# Designing a nanobody against LexA

The target is the bacterial LexA repressor: MEPLTERQQQVLDFITTYLDTHGCPPTQREISEHINAKGTVTAIRHLNALESKGYIQRREGSSRSIVVAGRGTGSVSVPIVGKVRAGQPTLAVEEIEGYCSLDKSWVPDKGCFFLRVVGESMIEDHILDGDLALIRPQVTADDGDIVVAMIEDEATLKRFYRDENLGCVILKPSNPAYPELVVAPEDVTIIGKLLKTVRNYS

The starting nanobody, numbered sequentially along its chain, is: EVQLVESGGGLVQPGGSLRLSCVGSGRNINDFAMGWYRQAPGQEPEFLARISSRFRTYYADSVKGRFTISRDLAKSTVYLQMDYLKPEDTAVYYCNAIRYESDSFAWGQGTQVTVSS

The two are predicted to dock like this:
């Protein structure tokens, strides 16, 4: 991006601070007052420069329409998946139960999806039946990660451990009533890592 | 729900053989992966073997080559053939059924195996 003049930087800083403190962007009049300009012509000139250099976006016809690049109301639609199927290269549309709109800052990658939690094997990690689990797709895991893993065409949510001495994977529940799953590494496929859960009470 | 009943335990001499049976009942029992665990007094349960609904098997290293798991879907029964038994194989042996996707599981009541000279 092209560098800003000192005055343009001052305007951008004001817009950023105003957003942080008021939850909405400033008007052109408020910008003019900040820079001690008579009327709005100078503020408009600076906004035009900021927009042409790619630092902001605006919508005409709205007095509070300024969006700072890399900030703003951007959201992503995250699919909610009922079942994950082994042997499928891509997620089929019929398996999607719906979508959640989340702020982009909550979702690290565009490939993330929600899986609805089934059962009670993870209750001591405070993951309950019916929760939505946000999953980042990945094929590897570190010890202690909570993962979605495929065994025998069935998906399961468990803590992942690799025992290098025995050459096996241990999928550990967070519930003492459930057994640990000891599996050969070639018999398990890591689908993704749990990042967050969402629980609805309504 | 799913219920499991083990049988075939007993007293055997070292080097001997036993065949354990586990009869399962309940909705969709043949879709469950079936397995065997054992627990000696004062010890944690030990995984021994598992067989899927597609007859894919997996064995713990401690019993590989000596124990064989099999199943008969028509009888809803899983078997554990135990050969070359040693005194350290003495334990209560439990059958287990698990369906990973639904987080469903069941244990049998256990059957005692004692290997003693």
């Amino acid at each position: 991006m092209e560098p800003l003049t000192e005055r343009q930087q001052q305007v951008l800083d004001f817009i950023t601070t105003y957003l942080d403190t008021h939850g909405c962007p400033p008007t052109q009049r408020e910008i003019s007052e900040h820079i001690n300009a008579k009327g709005t012509v100078t503020a408009i000139r600076h906004l035009n420069a900021l927009e042409s250099k790619g630092y902001i976006q605006r919508r005409e016809g709205s007095s509070r329409s300024i969006v700072v690049a890399g900030r703003g109301t951007g959201s992503v639609s995250v699919p909610i998946v009922g079942k994950v199927r082994a042997g499928q290269p891509t997620l089929a549309v019929e398996e999607i139960e719906g979508y959640c709109s989340l702020d982009k800052s909550w979702v690290p990658d565009k490939g993330c999806f929600f899986l609805r939690v089934v059962g009670e094997s993870m209750i001591e990690d405070h993951i309950l039946d019916g929760d939505l689990a946000l999953i980042r797709p990945q094929v590897t895991a570190d010890d202690g990660d909570i993962v979605v893993a495929m065994i025998e065409d069935e998906a399961t949510l468990k803590r992942f451990y690799r025992d290098e001495n025995l050459g096996c994977v241990i999928l550990k529940p967070s519930n003492p009533a459930y057994p640990e799953l000891v599996v050969a590494p070639e018999d398990v496929t890591i689908i993704g890592k749990l990042l967050k859960t969402v629980r609805n009470y309504s | 729900e799913v219920q499991l009943v083990e049988s075939g335990g007993g007293l055997v001499q070292p080097g001997g053989s036993l065949r354990l049976s586990c009869v399962g009942s309940g909705r969709n029992i043949n879709d469950f992966a079936m397995g065997w665990y054992r627990q000696a007094p004062g010890q944690e349960p030990e995984f021994l073997a598992r067989i899927s609904s597609r007859f894919r098997t997996y064995y713990a290293d401690s019993v590989k080559g000596r124990f064989t798991i099999s199943r008969d879907l028509a009888k809803s029964t899983v078997y554990l053939q135990m050969d070359y038994l040693k005194p350290e194989d003495t334990a209560v042996y439990y059958c287990n059924a698990i369906r990973y996707e639904s987080d469903s599981f069941a244990w049998g009541q256990g059957t005692q195996v004692t290997v003693s000279s």

Every structure and effect on binding described here is a computational prediction, not a measurement.

## CDR2 and CDR3 beside the target's loops

Would you keep S53K, in the binder's CDR2, or drop it? Keep it; predicted binding improves. Ser53 has no steady contact, whereas Lys53 forms a salt bridge with the target's Glu154, which the binder's Arg99 lets go. A long, positive side chain seems to suit this acidic patch, and this becomes the best design so far.

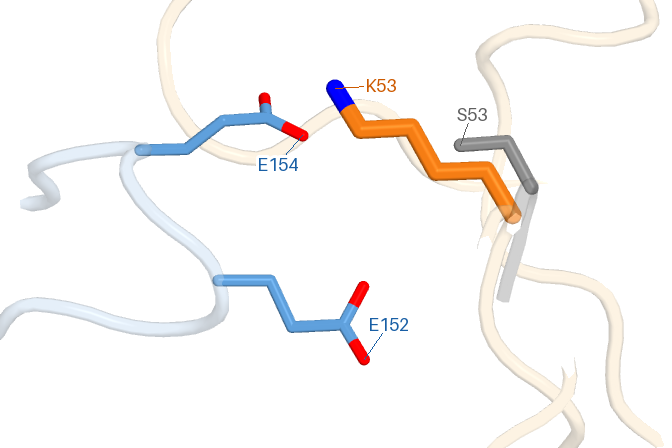
S53K beside the target's Glu152 and Glu154, with the old side chain gray, the new one orange and target residues blue. Here and below, any dashes link polar atoms that lie close in one sampled model; the discussion ignores those that don't recur across predictions.

Will the target be bound less tightly after K53N+D103T? Yes, far less tightly in the prediction, which finds no reliable bound arrangement. Asn53 cannot form lysine's salt bridge. In CDR3, Asp103 hydrogen-bonds to the target's Glu120 backbone and Ser121 and pairs with its Lys158, a role that uncharged threonine is unlikely to fill. Either loss could matter, and both edits are discarded.

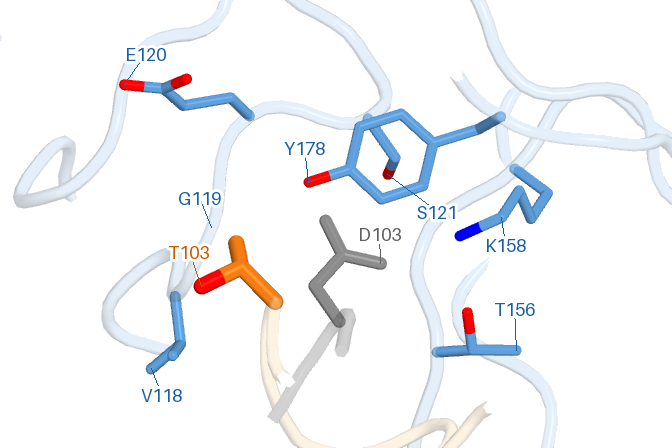
D103T near the target's Glu120, Ser121 and Lys158.

Does S52I+F105L weaken or strengthen the modelled association? It weakens it, so neither edit stays. In CDR2, Ile52 rests against the target's Glu152 but cannot offer serine's hydrogen bond. In CDR3, the smaller Leu105 still meets the target's Tyr178 and Pro179 but loses Ala177. The binder's Tyr37 and Arg50 also lose hydrogen bonds, so the cost may be spread out.

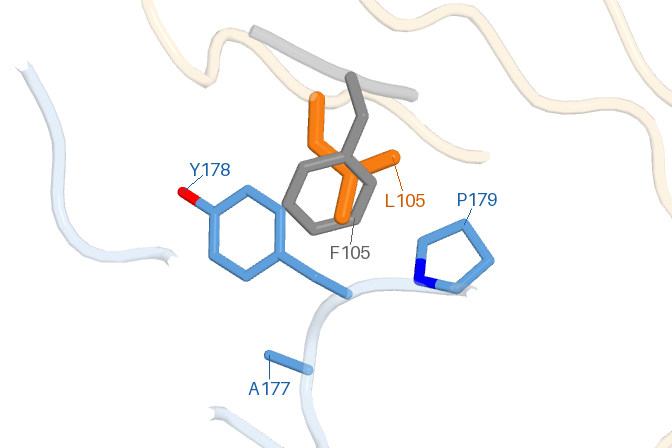
F105L beside the target's Ala177, Tyr178 and Pro179.

## The far end of CDR2

True or false: compared with the best design so far, Y58I changes predicted binding very little. True. Isoleucine covers the target's Val182, Val183 and Ala184 just as tyrosine does, suggesting that this nonpolar stretch needs no aromatic ring. With nothing gained, Tyr58 stays.

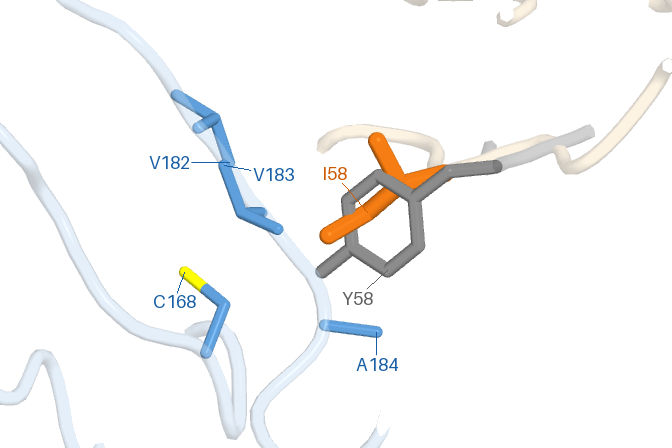
Y58I against the target's Val182, Val183 and Ala184.

What does R56W do to binding? It is predicted to weaken it sharply, leaving no trustworthy pose. The binder's Arg56 forms a salt bridge with Asp187 on a target helix, and tryptophan replaces that flexible, charged arm with a bulky neutral ring. Lost charge, added bulk or both could be responsible. Arg56 remains.

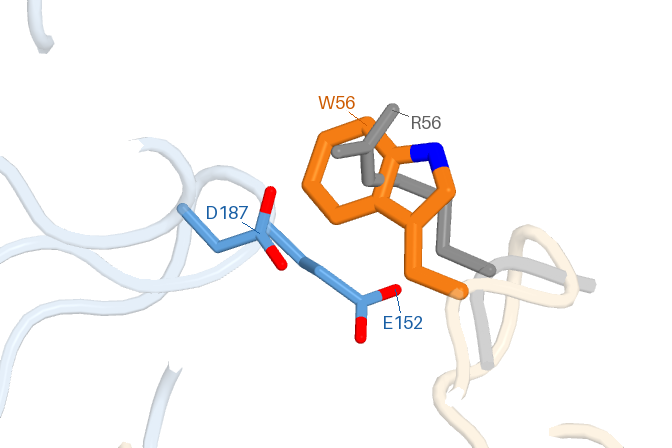
R56W near the target's Glu152 and Asp187.

## CDR3 along the target's strands

Assume Y100L+F105N is introduced in CDR3. Is binding predicted to drop? No, it is predicted to rise, and both edits join the best design so far. Leu100 keeps tyrosine's contacts with the target's Ile151, Glu154 and Leu181 and adds Thr156. Asn105 gives up phenylalanine's contact with the target's Pro179 but hydrogen-bonds to the Ala177 backbone, as the binder's Trp107 now does too. A closer nonpolar fit and new hydrogen bonds could each contribute.

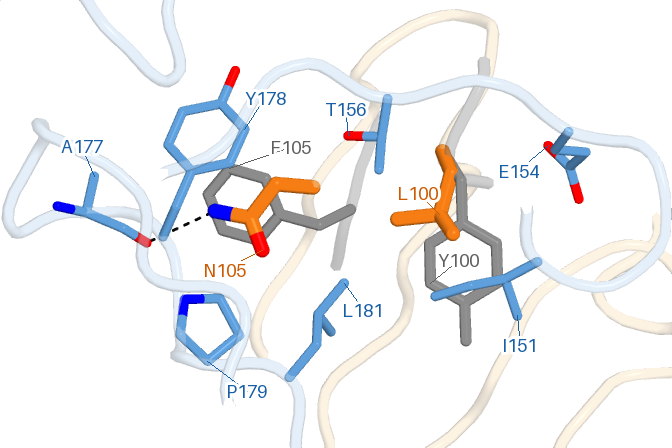
Y100L+F105N among the target's Ile151, Thr156, Ala177, Tyr178 and Leu181.

Would you keep N96K+L100V, also in CDR3, or drop it? Drop it; predicted binding suffers badly, and the binder's placement becomes uncertain. Asn96 lies against the target's Pro179, where a long, charged lysine may fit poorly. Valine is shorter than leucine and may not span the target's Ile151 and Leu181. The two effects cannot be separated.

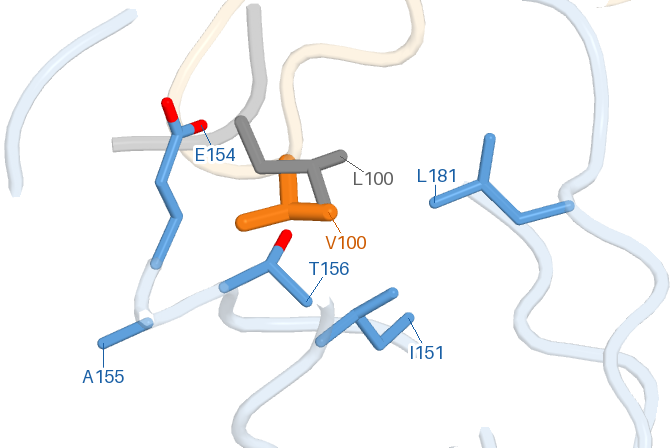
L100V near the target's Ile151, Thr156 and Leu181.

Will the target be bound less tightly after R50Y+E101R? No, about equally tightly in the model, so the pair is not adopted. In CDR2, Tyr50 trades arginine's hydrogen bond to the target's Val182 backbone for packing against Leu181 and Val183. In CDR3, Arg101 removes a negative charge near the target's Glu154 and keeps the backbone hydrogen bond, but forms no salt bridge. Gains and losses may cancel.

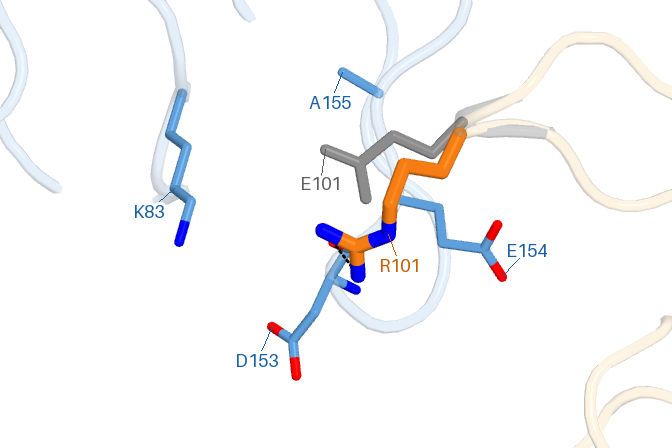
E101R beside the target's Asp153 and Glu154.

Does K53N+L100H weaken or strengthen the predicted association? It weakens it greatly, and both edits are set aside. Asn53 loses the salt bridge to the target's Glu154 and only grazes Glu152, while the binder's Tyr58 slips off the target's Val183 and Ala184. His100 keeps all of leucine's contacts, though it is more polar. Suspicion falls on K53N, now part of two large setbacks, but it is never tested alone.

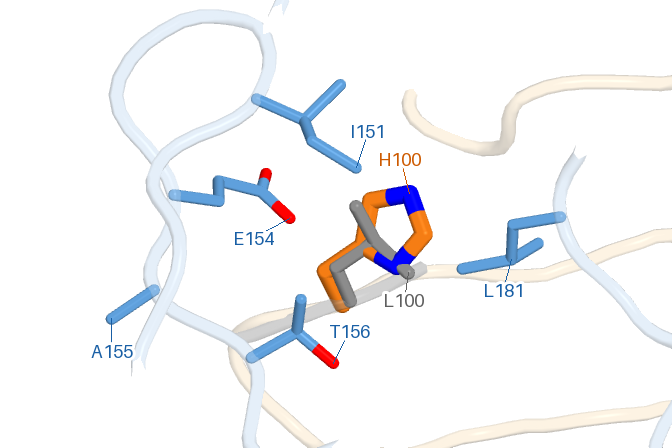
L100H among the target's Ile151, Glu154, Thr156 and Leu181.

## CDR3's polar contacts and the other loops

True or false: D103S makes little difference to predicted binding. False; it deteriorates, and Asp103 stays. Serine finds a hydrogen bond to the target's Val118 backbone and keeps the backbone link to Tyr178, but loses the bonds to Glu120 and Ser121 and the salt bridge with Lys158. One hydroxyl apparently cannot replace a carboxylate serving so many partners.

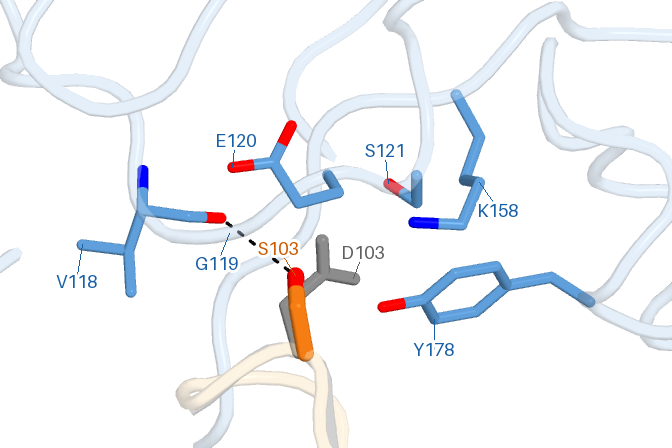
D103S near the target's Val118, Glu120, Ser121 and Lys158.

What does A33S+E101S do to binding? It is predicted to strengthen it, and both edits enter the best design so far. Binder position 33, in CDR1, has no steady target contact before or after. Ser101 removes the like charge beside the target's Glu154 and adds a hydrogen bond to it. That bond, which Arg101 lacks, is a plausible source of the gain, though an indirect effect of Ser33 remains possible.

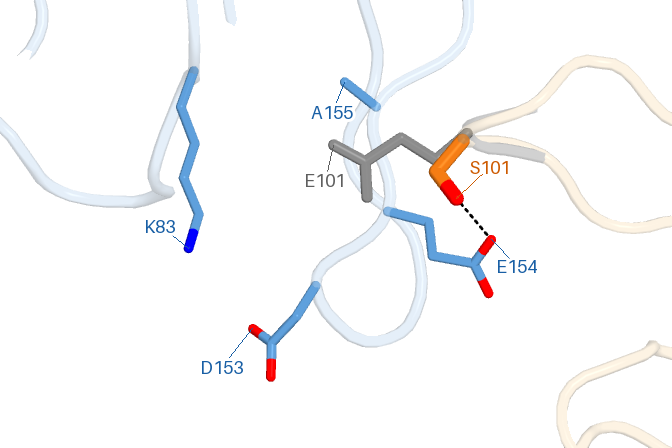
E101S beside the target's Asp153 and Glu154.

Assume R54W+L100A is introduced. Is binding predicted to drop? Yes, steeply, with no dependable model of the complex, so neither edit is kept. In CDR2, tryptophan cannot make Arg54's salt bridge with the target's Asp153. Alanine at binder position 100 probably leaves the target's Ile151 and Leu181 uncovered. Either could account for the fall.

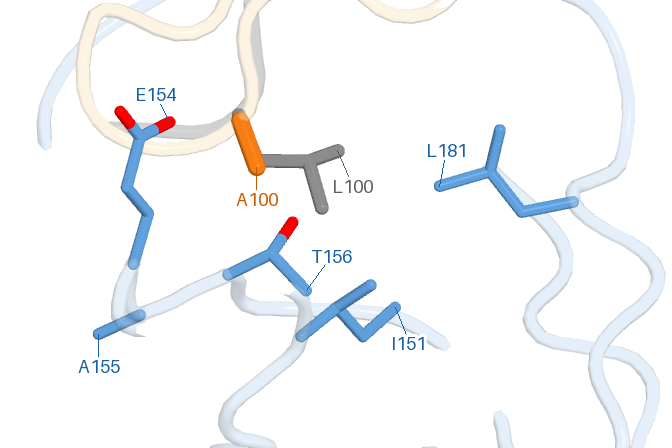
L100A near the target's Ile151, Thr156 and Leu181.

## Around the target's Tyr178 and Leu181

Would you keep Y58R+N105E or drop it? Drop it; computed binding suffers. Arg58 packs against the target's Val182 and bonds to its backbone, but abandons Val183, Ala184 and the hydrogen bond that Tyr58 now makes to Asp187. Glu105 still touches the target's Tyr178 but loses the bond to the Ala177 backbone, perhaps because it lacks asparagine's amide donor.

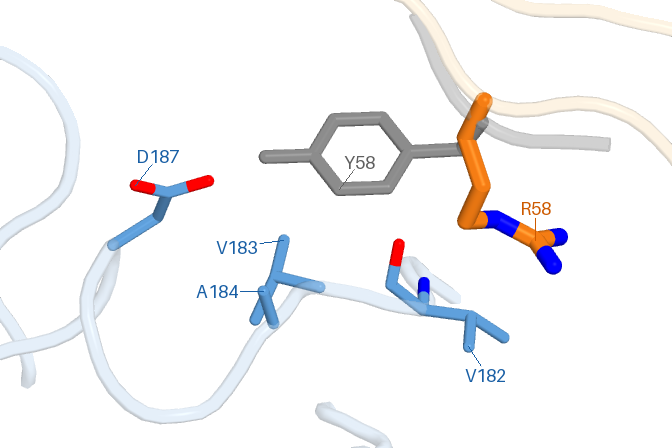
Y58R beside the target's Val182, Val183, Ala184 and Asp187.

Will the target be bound less tightly after I98V+L100F in CDR3? No, the prediction is about level, and the best design so far stands. The shorter Val98 keeps the target's Pro179 but loses Leu181, while Phe100 reproduces leucine's contacts. The target's surface here seems to accept more than one large nonpolar shape.

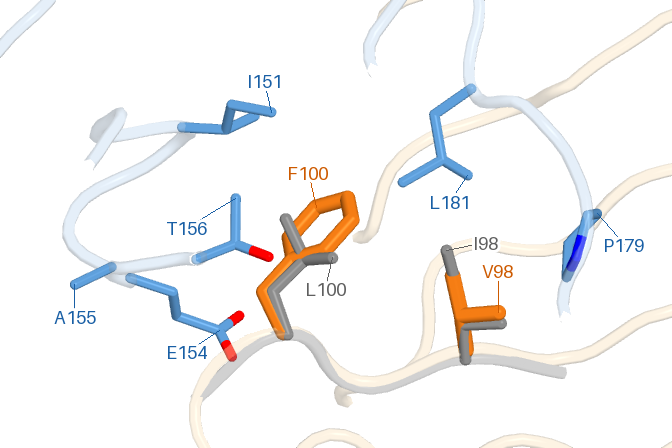
I98V+L100F against the target's Ile151, Pro179 and Leu181.

## CDR2 at the target's Glu152 and Asp153

Does S52L+R54I weaken or strengthen the modelled association? It weakens it, and both edits are dropped. Both new side chains touch the target's Glu152, but Leu52 loses serine's hydrogen bond to it, and Ile54 loses arginine's salt bridge with Asp153. Nonpolar contact seems a poor substitute for polar partners on this acidic loop.

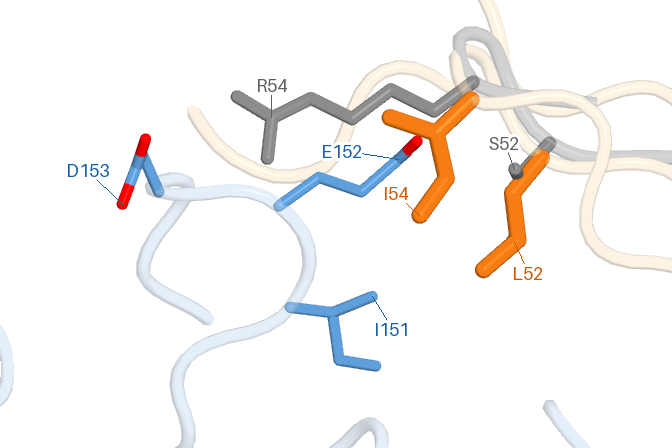
S52L+R54I beside the target's Glu152 and Asp153.

## The whole interface

The best design overall carries A33S+S53K+Y100L+E101S+F105N and is predicted to bind far better than the start, with a confidently modelled interface: EVQLVESGGGLVQPGGSLRLSCVGSGRNINDFSMGWYRQAPGQEPEFLARISKRFRTYYADSVKGRFTISRDLAKSTVYLQMDYLKPEDTAVYYCNAIRLSSDSNAWGQGTQVTVSS

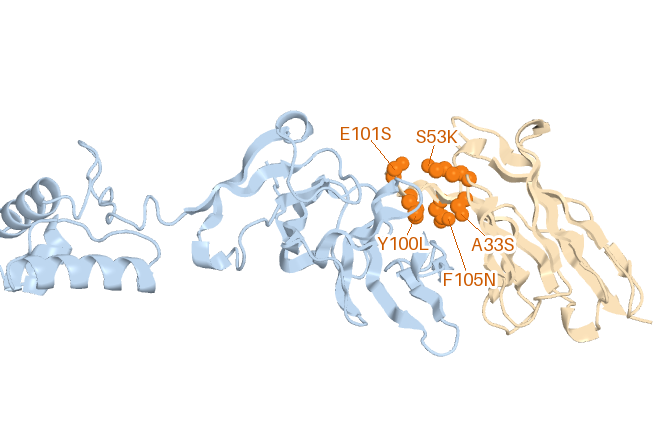
The final complex, with the target pale blue, the binder pale orange and the side chains that differ from the start as orange spheres.

The predictions favor a binder that meets the target's acidic residues with positive charge: Lys53 for Glu154, Arg54 for Asp153, and Arg56 for Glu186 and Asp187. Small hydroxyl side chains at binder positions 52 and 101 add hydrogen bonds to the target's Glu152 and Glu154. The binder's Asp103 supplies a negative charge for the target's Lys158 and bonds to the Glu120–Ser121 loop, while Asn105 bonds to the target's Ala177 backbone.

They also favor a large nonpolar side chain, such as leucine or phenylalanine, at binder position 100 over the target's Ile151 and Leu181, and tyrosine or isoleucine at 58 over its Val183 and Ala184. They argue against tryptophan at 56 and serine at 103. With less certainty, since these edits come in pairs, they also disfavor nonpolar residues at 52 and 54, asparagine at 53, and small or polar residues at 100.